The target is an acetyltransferase from a marine sediment metagenome, possibly just one domain of it.

Target sequence: MHNDVDGVKQSGHVEIESVGFLPQIGDNVKFCGFNNQKLTLIIGNNVQIEDDVRIVGGGIVTLSDNITLHNHVSILGRGDCFIGTNTWVAQYTSLDCEGGLEIGNDCCIGYNCQIWSHVCRVPYLENMRFHGRAKTVLKDRVWLQGGLITINPGVIIGEDCVIFSQSVVNHNTLPKKVYGGIPAKLIEKFDSPYNE

Starting antibody Fv, with heavy and light chains each numbered sequentially: VH: QVQLVQSGAEVKKPGSSVKVSCRASGGSFIVHAISWVRQAPGQGLEWMGGILLFLGAIHYAQKFQGRVTITADASTSTAYMELSSLRSEDTAVYYCARLKVYYSASDRRLTSAIAYWGQGTLVTVSS VL: AIRMTQSPSSVSASVGDRVTITCRASQSIYNGLAWYQQKPGKAPKLLIYSASNLQSGVPSRFSGSGSGTDFTLTISSLQPEDFATYYCQQGYTYPPTFGPGTKVDIK

This is the structural model for those sequences.
């Protein structure tokens, strides 16, 4: 049974918590619980949620103070998602929290990124080691530069890292380093592209 | 259902402090926003402040800034409001309350209302 | 802070009457309005949220309407248990603020 709200399609139960600091919500925003699970959405002060953002889950999704979710950002999955203070998420980025997702403070997440915390099991690949669910962590001041970056399930990106556009990050990073490529590798010629 | 049970009535002298407790049941306390609202005799309702422990968020109405302290103890599911430097005009019933947030697509905004109220605590300030 | 006013300050009515209470905000609050009923010695009880949505367990004789700055609570057929004071509250922006109340008395 689906619970519909005007202009937002919801399935399952949604509970929203704030101390009275309510964000401005763009057009066609959806908050929805997945099947029988309750989505708990916790909203800090001065949060911006732009058009066509979707938050569909079954755990606790936390939007800390001064977060911006730009248009067409999605947060999907039944695990918890935490987004730290002053973090900015650019248009069309998908945040998978099925296995849990933590994004620190002061992060800049580029355009149309895919941050994974789970993989679908495919029966004929049972003998391969897949991480069905694995918590993904971006530490503080991480910059997914430009966009079109994929973060694989269970990856931990160290603080103050920069990931170059169009990279696929399949391993943990060292802090304060620059990574790029497919798969992403340490770029040893500089620590940051912007005057550190 | 959510229940909010407050401490009993108090009589205080001007210049003293009062600390009112609010024990919550029927849910995960740490993720719920708890507000404090007061009502002087024969008067309307006045929001004092609130706490959302999961975020570490505590906010006070400007009128009470500096005199009110709101805290919470997750292990006992209890919120507290302390009002200092009491005056006779602080005589009121003090309510703890749970703020809920609602979505209306027609305005494209979240709205809030107080869905659950404690039974109230009368604080009388007299010399 | 957004000032809320209510009209009338009191009304005398008989069982079965239609009662209308208005609430005005000092600036647009869109649909961010709630209505509460309070009986003497009791905590307020939420009746209407988001201007027009009836809270669970509230009789259907209660309804809310309006948006922007002007809002109305209507009791279509007053019952003996409806004699109380009614408050509006804006839940649109910080800090939440309440109207001064409208007392509904038996005639």
């Amino acid at each position: 049974m689906h619970n519909d709200v005007d202009g937002v399609k919801q399935s399952g139960h949604v509970e929203i918590e704030s101390v009275g600091f309510l964000p401005q919500i763009g057009d066609n925003v959806k908050f929805c619980g997945f099947n029988n699970q309750k989505l708990t959405l916790i909203i800090g002060n001065n949060v911006q949620i732009e058009d066509d953002v979707r938050i569909v889950g079954g755990g606790i999704v936390t939007l800390s103070d001064n977060i911006t979710l730009h248009n067409h950002v999605s947060i999907l999955g039944r695990g918890d998602c935490f987004i730290g203070t002053n973090t900015w998420v650019a248009q069309y980025t998908s945040l998978d929290c099925e296995g849990g997702l933590e994004i620190g403070n002061d992060c800049c997440i580029g355009y149309n990124c895919q941050i994974w915390s789970h993989v679908c099991r495919v029966p004929y690949l049972e003998n391969m080691r897949f991480h069905g669910r694995a918590k993904t962590v971006l530490k503080d001041r991480v910059w997914l530069q430009g966009g079109l970056i994929t973060i694989n399930p269970g990856v931990i990106i160290g603080e103050d890292c920069v990931i170059f556009s169009q990279s696929v990050v399949n391993h943990n990073t060292l802090p304060k380093k620059v990574y790029g490529g497919i798969p992403a590798k340490l770029i040893e010629k500089f620590d940051s592209p912007y005057n550190e | 259902q959510v229940q909010l049970v407050q401490s009993g009535a108090e009589v205080k002298k001007p210049g003293s402090s009062v600390k009112v407790s609010c024990r919550a049941s029927g849910g995960s306390f740490i993720v719920h926003a708890i507000s404090w609202v007061r009502q002087a005799p024969g008067q309307g309702l006045e929001w004092m402040g609130g706490i959302l422990l999961f975020l570490g968020a505590i906010h006070y109405a400007q009128k009470f800034q500096g005199r009110v302290t709101i805290t919470a103890d997750a292990s006992t599911s209890t919120a507290y409001m302390e009002l200092s430097s009491l005056r006779s005009e602080d005589t009121a019933v003090y309510y703890c309350a749970r703020l809920k947030v609602y979505y209306s697509a027609s305005d494209r905004r979240l709205t809030s209302a107080i869905a659950y109220w404690g039974q109230g605590t009368l604080v009388t300030v007299s010399s | 802070a957004i000032r809320m006013t209510q009209s009338p300050s009191s009304v005398s009515a008989s069982v079965g009457d239609r009662v209308t209470i208005t609430c005005r905000a000092s600036q647009s609050i869109y649909n961010g309005l709630a209505w509460y009923q309070q009986k003497p010695g009791k905590a307020p009880k939420l009746l209407i949220y988001s201007a027009s949505n009836l809270q669970s367990g509230v009789p259907s004789r209660f309804s809310g309407s309006g948006s922007g700055t002007d809002f109305t609570l209507t009791i279509s057929s007053l019952q003996p248990e409806d004699f109380a004071t009614y408050y509006c509250q804006q839940g649109y922006t910080y800090p939440p603020t309440f109207g001064p109340g409208t007392k509904v008395d038996i005639k």

All structures and binding effects here are computed predictions, not experimental findings.

Q: Heavy Leu55 rests against target Ile42. True or false: changing Leu55 to Phe would cost the binder some of its binding.

A: True, predicted binding falls sharply, and the mutant cannot be placed reliably on the target. The rigid ring may not fit where leucine does. The starting design remains the current lead.

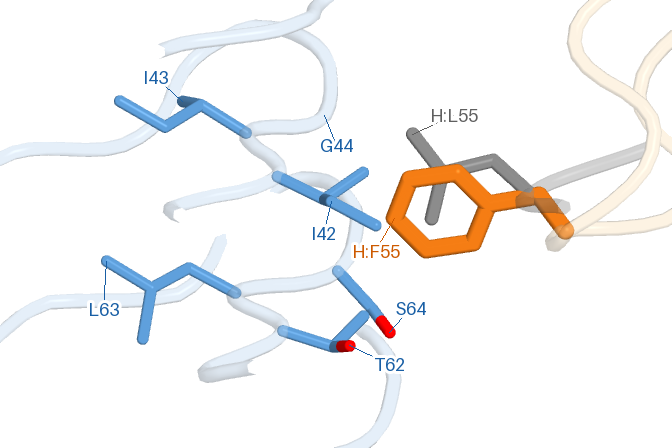
Heavy Leu55 to Phe near target Ile42, Thr62 and Ser64, with the old side chain gray, the new one orange and target residues blue. Only one of the repeated predictions is pictured each time, with dashes for its possible hydrogen bonds; the discussion ignores those that don't recur across predictions.

Q: Heavy Gly50 grazes target Val19. How would binding shift with Gly50 to Pro?

A: It would likely weaken greatly, and no dependable pose emerges. Proline restricts the backbone and lacks an amide hydrogen, so it may distort the base of CDR-H2.

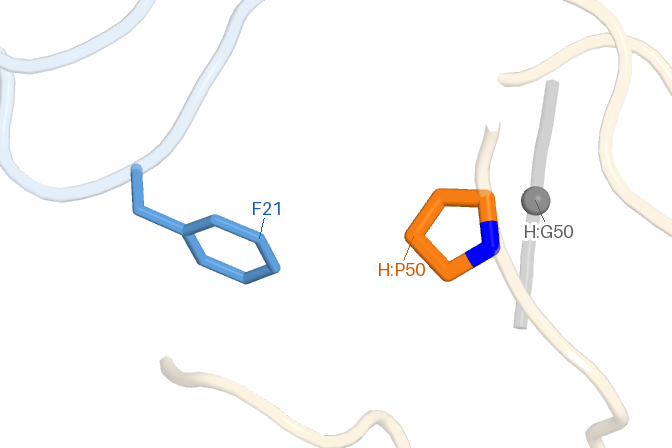
Heavy Gly50 to Pro near target Phe21.

Q: Heavy Val31 lies against target Ile42, heavy Leu99 brushes target Glu17 and Ser18, and heavy Ser112 skims target Leu22. How do Val31 to Leu, Leu99 to Met and Ser112 to Trp together affect the thermodynamic favourability of binding?

A: It goes far down in the prediction, and the pose is uncertain. The bulky tryptophan could cause crowding, but no substitution can be singled out.

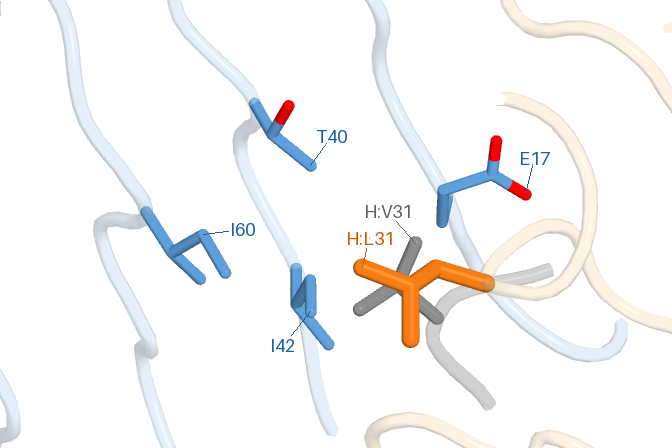
Heavy Val31 to Leu, overlaid on the earlier pose near target Thr40, Ile42 and Ile60.

Q: Heavy Ala33 makes a backbone hydrogen bond to target Glu17, and heavy Leu110 contacts target Pro23 and Ile25. What would you expect from Ala33 to Val with Leu110 to Ile?

A: Expect much weaker binding, with no trustworthy pose. Both new side chains branch close to the backbone, which may be awkward at either site.

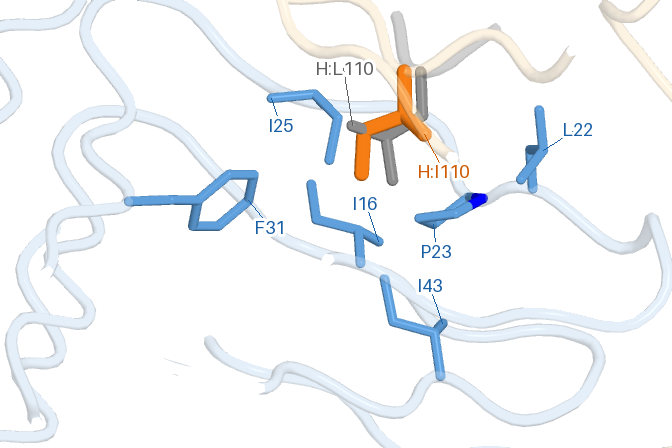
Heavy Leu110 to Ile, overlaid on the earlier pose near target Ile16, Pro23 and Ile25.

Q: Light Gly91 just reaches target Leu22. True or false: Gly91 to Met would reduce binding.

A: True, the predicted loss is large, and the binder finds no convincing position. So faint a contact explains little; perhaps methionine crowds the antibody's own loops.

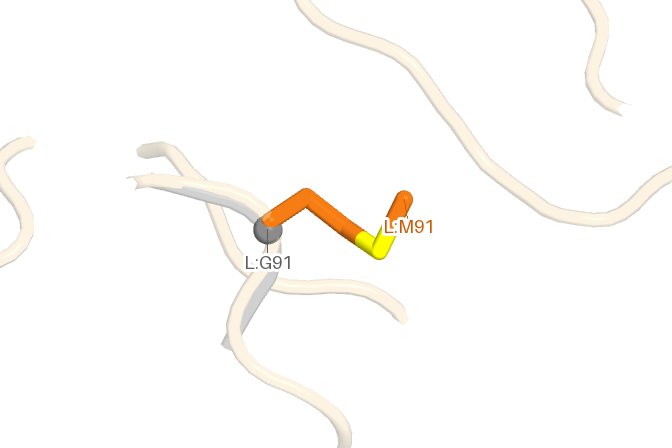
Light Gly91 to Met, overlaid on the earlier pose, with no target residue near enough to draw.

Q: Heavy Val101 sits against target Ile16 and Leu22. How would binding shift if the binder took on Val101 to Tyr?

A: It would probably strengthen, and this mutant becomes the current lead. Tyrosine keeps those contacts, extends to target Glu17 and Ser18, and hydrogen-bonds to the Ser18 backbone. A larger side chain with a polar group seems to suit this partly hydrophobic, partly polar patch. Elsewhere, heavy Leu55 gains target Thr62 and Ser64, while light Tyr94 leaves target Phe21.

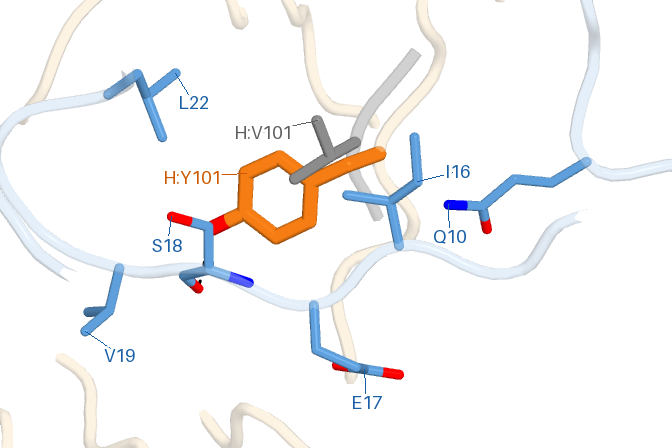
Heavy Val101 to Tyr among target Ile16, Glu17, Ser18 and Leu22.

Q: Heavy His32 hydrogen-bonds to target Glu17. How is the favourability of binding affected by His32 to Arg?

A: It drops steeply in the model. Arginine forms a salt bridge with Glu17 but also approaches the positive charge of target Lys38, and heavy Phe54 loses target Ile42. Repulsion and disturbed packing may outweigh the new bridge.

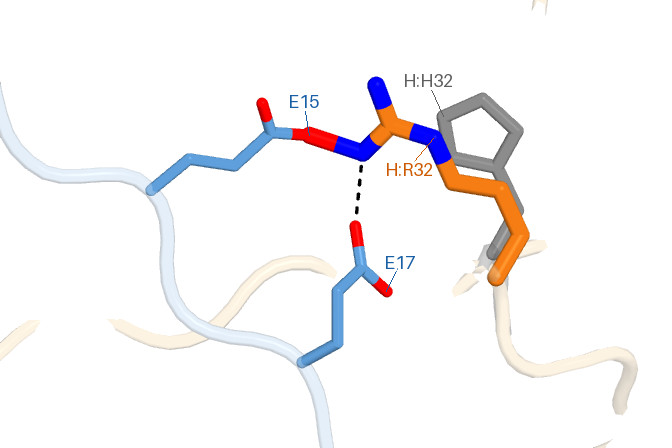
Heavy His32 to Arg beside target Glu15 and Glu17.

Q: In the current lead, heavy Leu110 nestles against target Ile16, Pro23 and Ile25. What would you expect from Leu110 to Ile alone?

A: Expect far weaker binding, most likely. Isoleucine keeps Ile16 and Ile25 but trades Pro23 for target Val19, and heavy Tyr101 loses target Leu22. The two side chains are isomers, so shape appears to matter here as well as hydrophobicity.

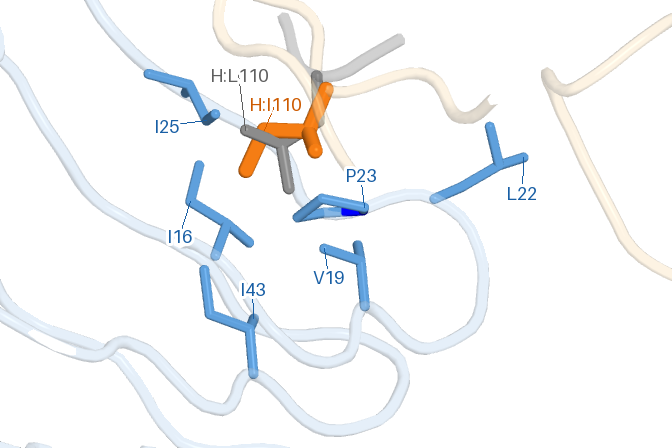
Heavy Leu110 to Ile among target Ile16, Val19, Pro23 and Ile25.

Q: Heavy Lys100 has no lasting target contact, while heavy Tyr101 covers target Ile16, Glu17, Ser18 and Leu22. True or false: Lys100 to Arg with Tyr101 to Trp would cost binding.

A: True, much of the predicted binding is lost. Yet tryptophan keeps tyrosine's contacts, including the hydrogen bond, and arginine finds no steady partner. Only heavy Leu55 slips off target Ser64, so the contacts hardly explain the drop.

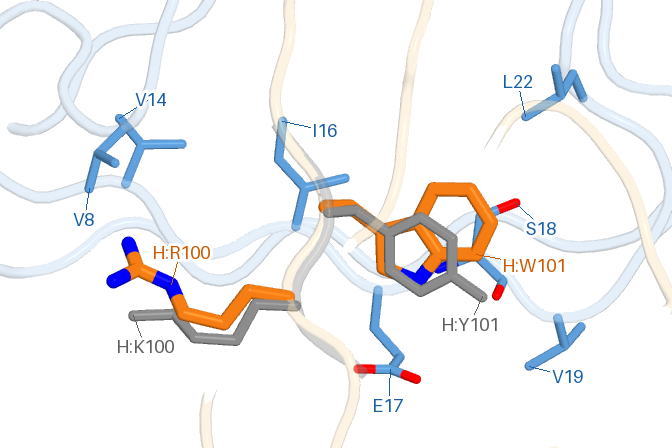
Heavy Lys100 to Arg and Tyr101 to Trp near target Ile16, Glu17, Ser18 and Leu22.

Q: Heavy Leu52 fits against target Ser18, Val19 and Ile42. How would binding shift with Leu52 to Phe?

A: It would likely weaken severely, and the model settles on no clear pose. The space between these target residues may be too tight for an aromatic ring.

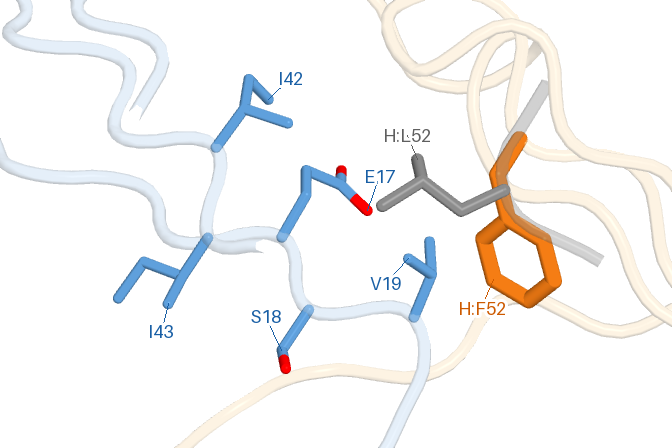
Heavy Leu52 to Phe beside target Ser18, Val19 and Ile42.

Q: Heavy Tyr103 contacts target Ile25, Val29 and Phe31 and hydrogen-bonds to the Val29 backbone. Heavy Arg108 lies along target Gly26 and forms a salt bridge with target Asp27. How do Tyr103 to His and Arg108 to Asp affect the favourability of binding?

A: Computed favourability plunges, and the pose is unreliable. Histidine offers less hydrophobic surface, and aspartate would face a like charge in Asp27. Either or both could be responsible.

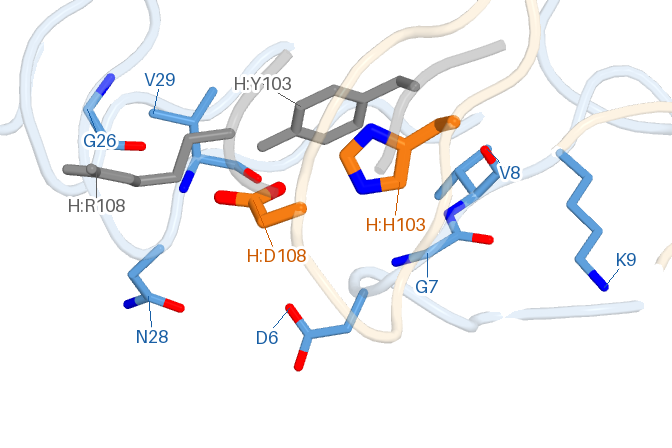
Heavy Tyr103 to His and Arg108 to Asp, overlaid on the earlier pose near target Gly26, Asn28 and Val29.

Q: Heavy Tyr102 makes no persistent contact with the target. What would you expect from Tyr102 to Val?

A: Expect roughly unchanged binding. Valine makes no persistent contact either, so this side chain probably contributes little. The current lead keeps its tyrosine.

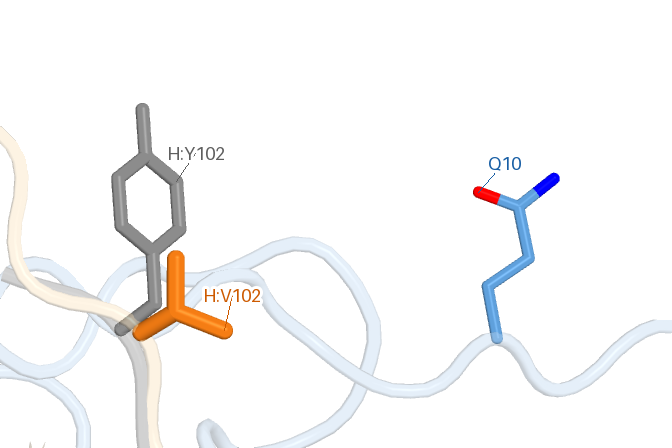
Heavy Tyr102 to Val near target Gln10.

Q: Heavy Leu110 meets target Ile16, Pro23 and Ile25, and light Tyr94 meets target Val19 and Gly20. True or false: Leu110 to Tyr with Tyr94 to Thr would weaken binding.

A: True, predicted binding suffers badly, with no credible pose. Tyrosine may overfill a site that already disfavours isoleucine, though the threonine's share is unknown.

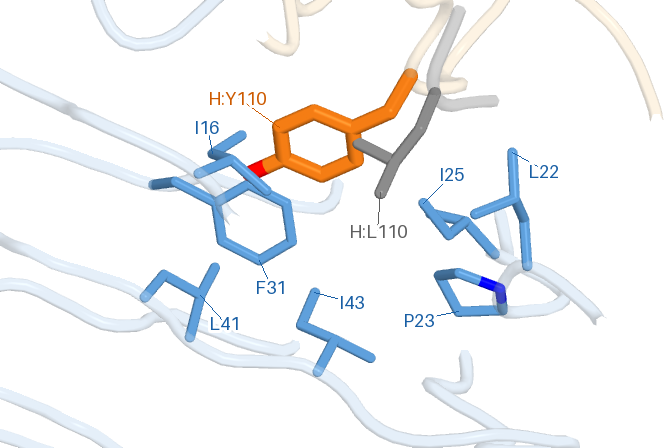
Heavy Leu110 to Tyr, overlaid on the earlier pose near target Ile16, Pro23 and Ile25.

Q: Heavy His59 touches target Gly20, and heavy Leu110 occupies the target's patch of Ile16, Pro23 and Ile25. How would binding shift with His59 to Thr and Leu110 to Thr?

A: It would probably weaken a great deal, and the binder's placement becomes doubtful. A short, polar threonine would fill that hydrophobic patch poorly, but losing the histidine may matter too.

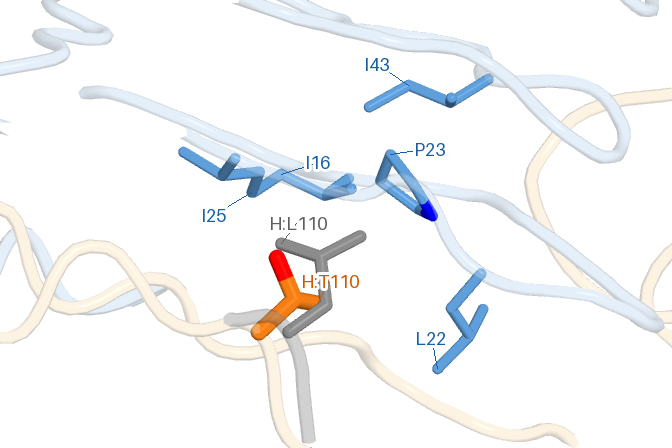
Heavy Leu110 to Thr, overlaid on the earlier pose near target Ile16, Pro23 and Ile25.

Q: Heavy Leu52 adjoins target Ser18, Val19 and Ile42, and light Tyr94 adjoins target Val19 and Gly20. How is favourability affected by Leu52 to Lys with Tyr94 to Arg?

A: It is predicted to fall a long way, leaving the pose unresolved. Both substitutions bring charge to largely nonpolar surface, where shedding water is probably costly. Their effects cannot be separated.

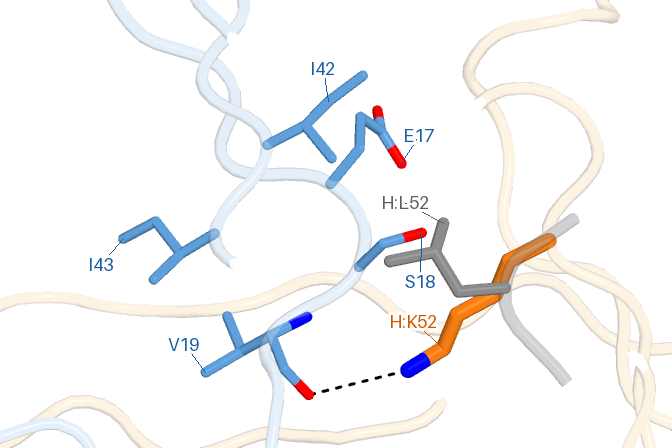
Heavy Leu52 to Lys beside target Ser18, Val19 and Ile42.

Q: Heavy Val31 touches target Ile42, and heavy Phe54 spans target Ile42, Thr62 and Phe82. What would you expect from Val31 to Ile with Phe54 to Arg?

A: Expect stronger binding, probably, and the current lead takes both substitutions. Isoleucine keeps Ile42 and reaches target Ile60. Arginine gives up Phe82 but holds Ile42 and hydrogen-bonds to Thr62. Added hydrophobic contact and a polar partner for the threonine could both help, though neither is isolated.

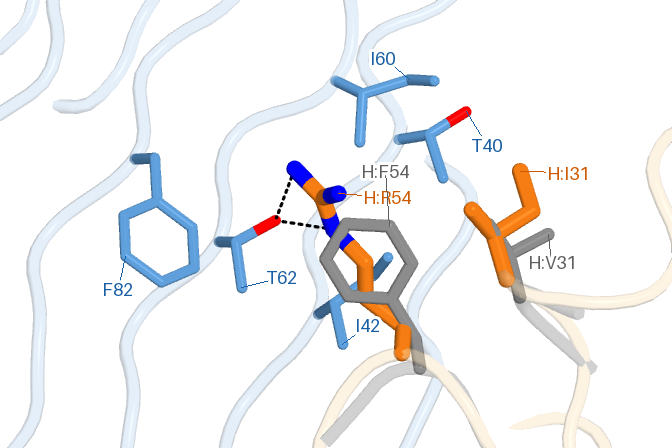
Heavy Val31 to Ile and Phe54 to Arg near target Ile42, Ile60, Thr62 and Phe82.

Q: Heavy Ala57 grazes target Val19, heavy Arg98 forms salt bridges with target Glu15 and Glu17, and light Tyr94 lies on target Gly20 and Phe21. True or false: Ala57 to Ser, Arg98 to Leu and Tyr94 to Asn together would cost binding.

A: False; predicted binding improves, and all three enter the current lead. Serine brushes target Val19, Asn45 and Asp65, leucine makes no steady contact, and asparagine hydrogen-bonds to the Gly20 backbone. Heavy Arg54 swaps its Thr62 hydrogen bond for contact with target Phe82, and heavy His32 lets go of Glu17. The new backbone bond may help, and Arg98's bridges may have barely repaid the cost of burying charge, but no single substitution can be credited.

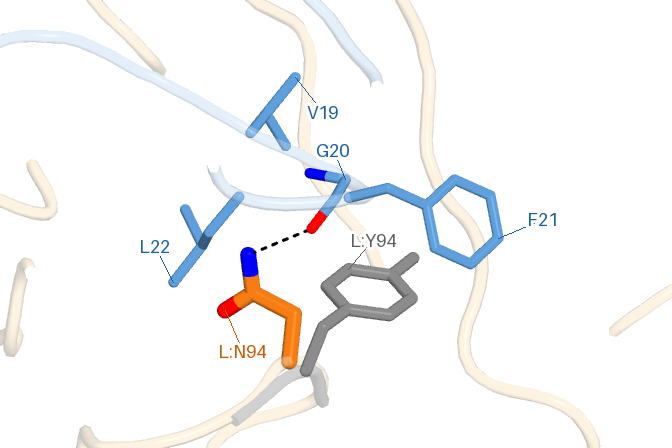
Light Tyr94 to Asn beside target Val19, Gly20 and Phe21.

This mutant is the best design overall, with a confidently modelled interface and far better predicted binding than the start. It carries heavy Val31 to Ile, Phe54 to Arg, Ala57 to Ser, Arg98 to Leu and Val101 to Tyr, plus light Tyr94 to Asn.

Final sequence: VH: QVQLVQSGAEVKKPGSSVKVSCRASGGSFIIHAISWVRQAPGQGLEWMGGILLRLGSIHYAQKFQGRVTITADASTSTAYMELSSLRSEDTAVYYCALLKYYYSASDRRLTSAIAYWGQGTLVTVSS VL: AIRMTQSPSSVSASVGDRVTITCRASQSIYNGLAWYQQKPGKAPKLLIYSASNLQSGVPSRFSGSGSGTDFTLTISSLQPEDFATYYCQQGYTNPPTFGPGTKVDIK

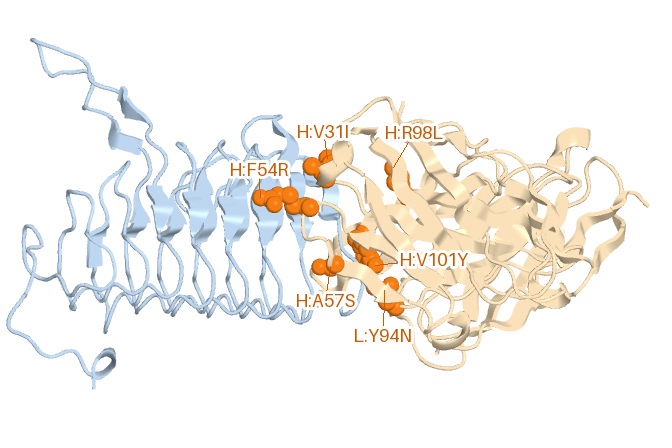
The final complex, with the target pale blue, the binder pale orange and side chains that differ from the start as orange spheres.

For this target, the predictions favour closely fitted hydrophobic side chains: heavy Leu110 on target Ile16, Pro23 and Ile25, heavy Leu52 on target Val19 and Ile42, and heavy Leu55 by target Thr62 and Ser64. Heavy Ile31 and Arg54 also cover Ile42. Tyrosine suits heavy 101, over target Ile16, Ser18 and Leu22, and heavy 103, over target Ile25, Val29 and Phe31.

Polar contacts complete the modelled interface. Target Glu17 pairs with the heavy Ala33 backbone and, in the final design, with heavy Lys100. Target Asp27 pairs with heavy Arg108, and the target Gly20 backbone with light Asn94. Heavy Arg98's salt bridges appear dispensable alongside the accompanying substitutions, and heavy 102 tolerates valine.

The predictions argue against replacing heavy Leu110, even with its isomer, against phenylalanine at heavy 52 or 55, and against arginine at heavy 32, near target Lys38. They also favour keeping the glycines at heavy 50 and light 91, however little target surface these touch.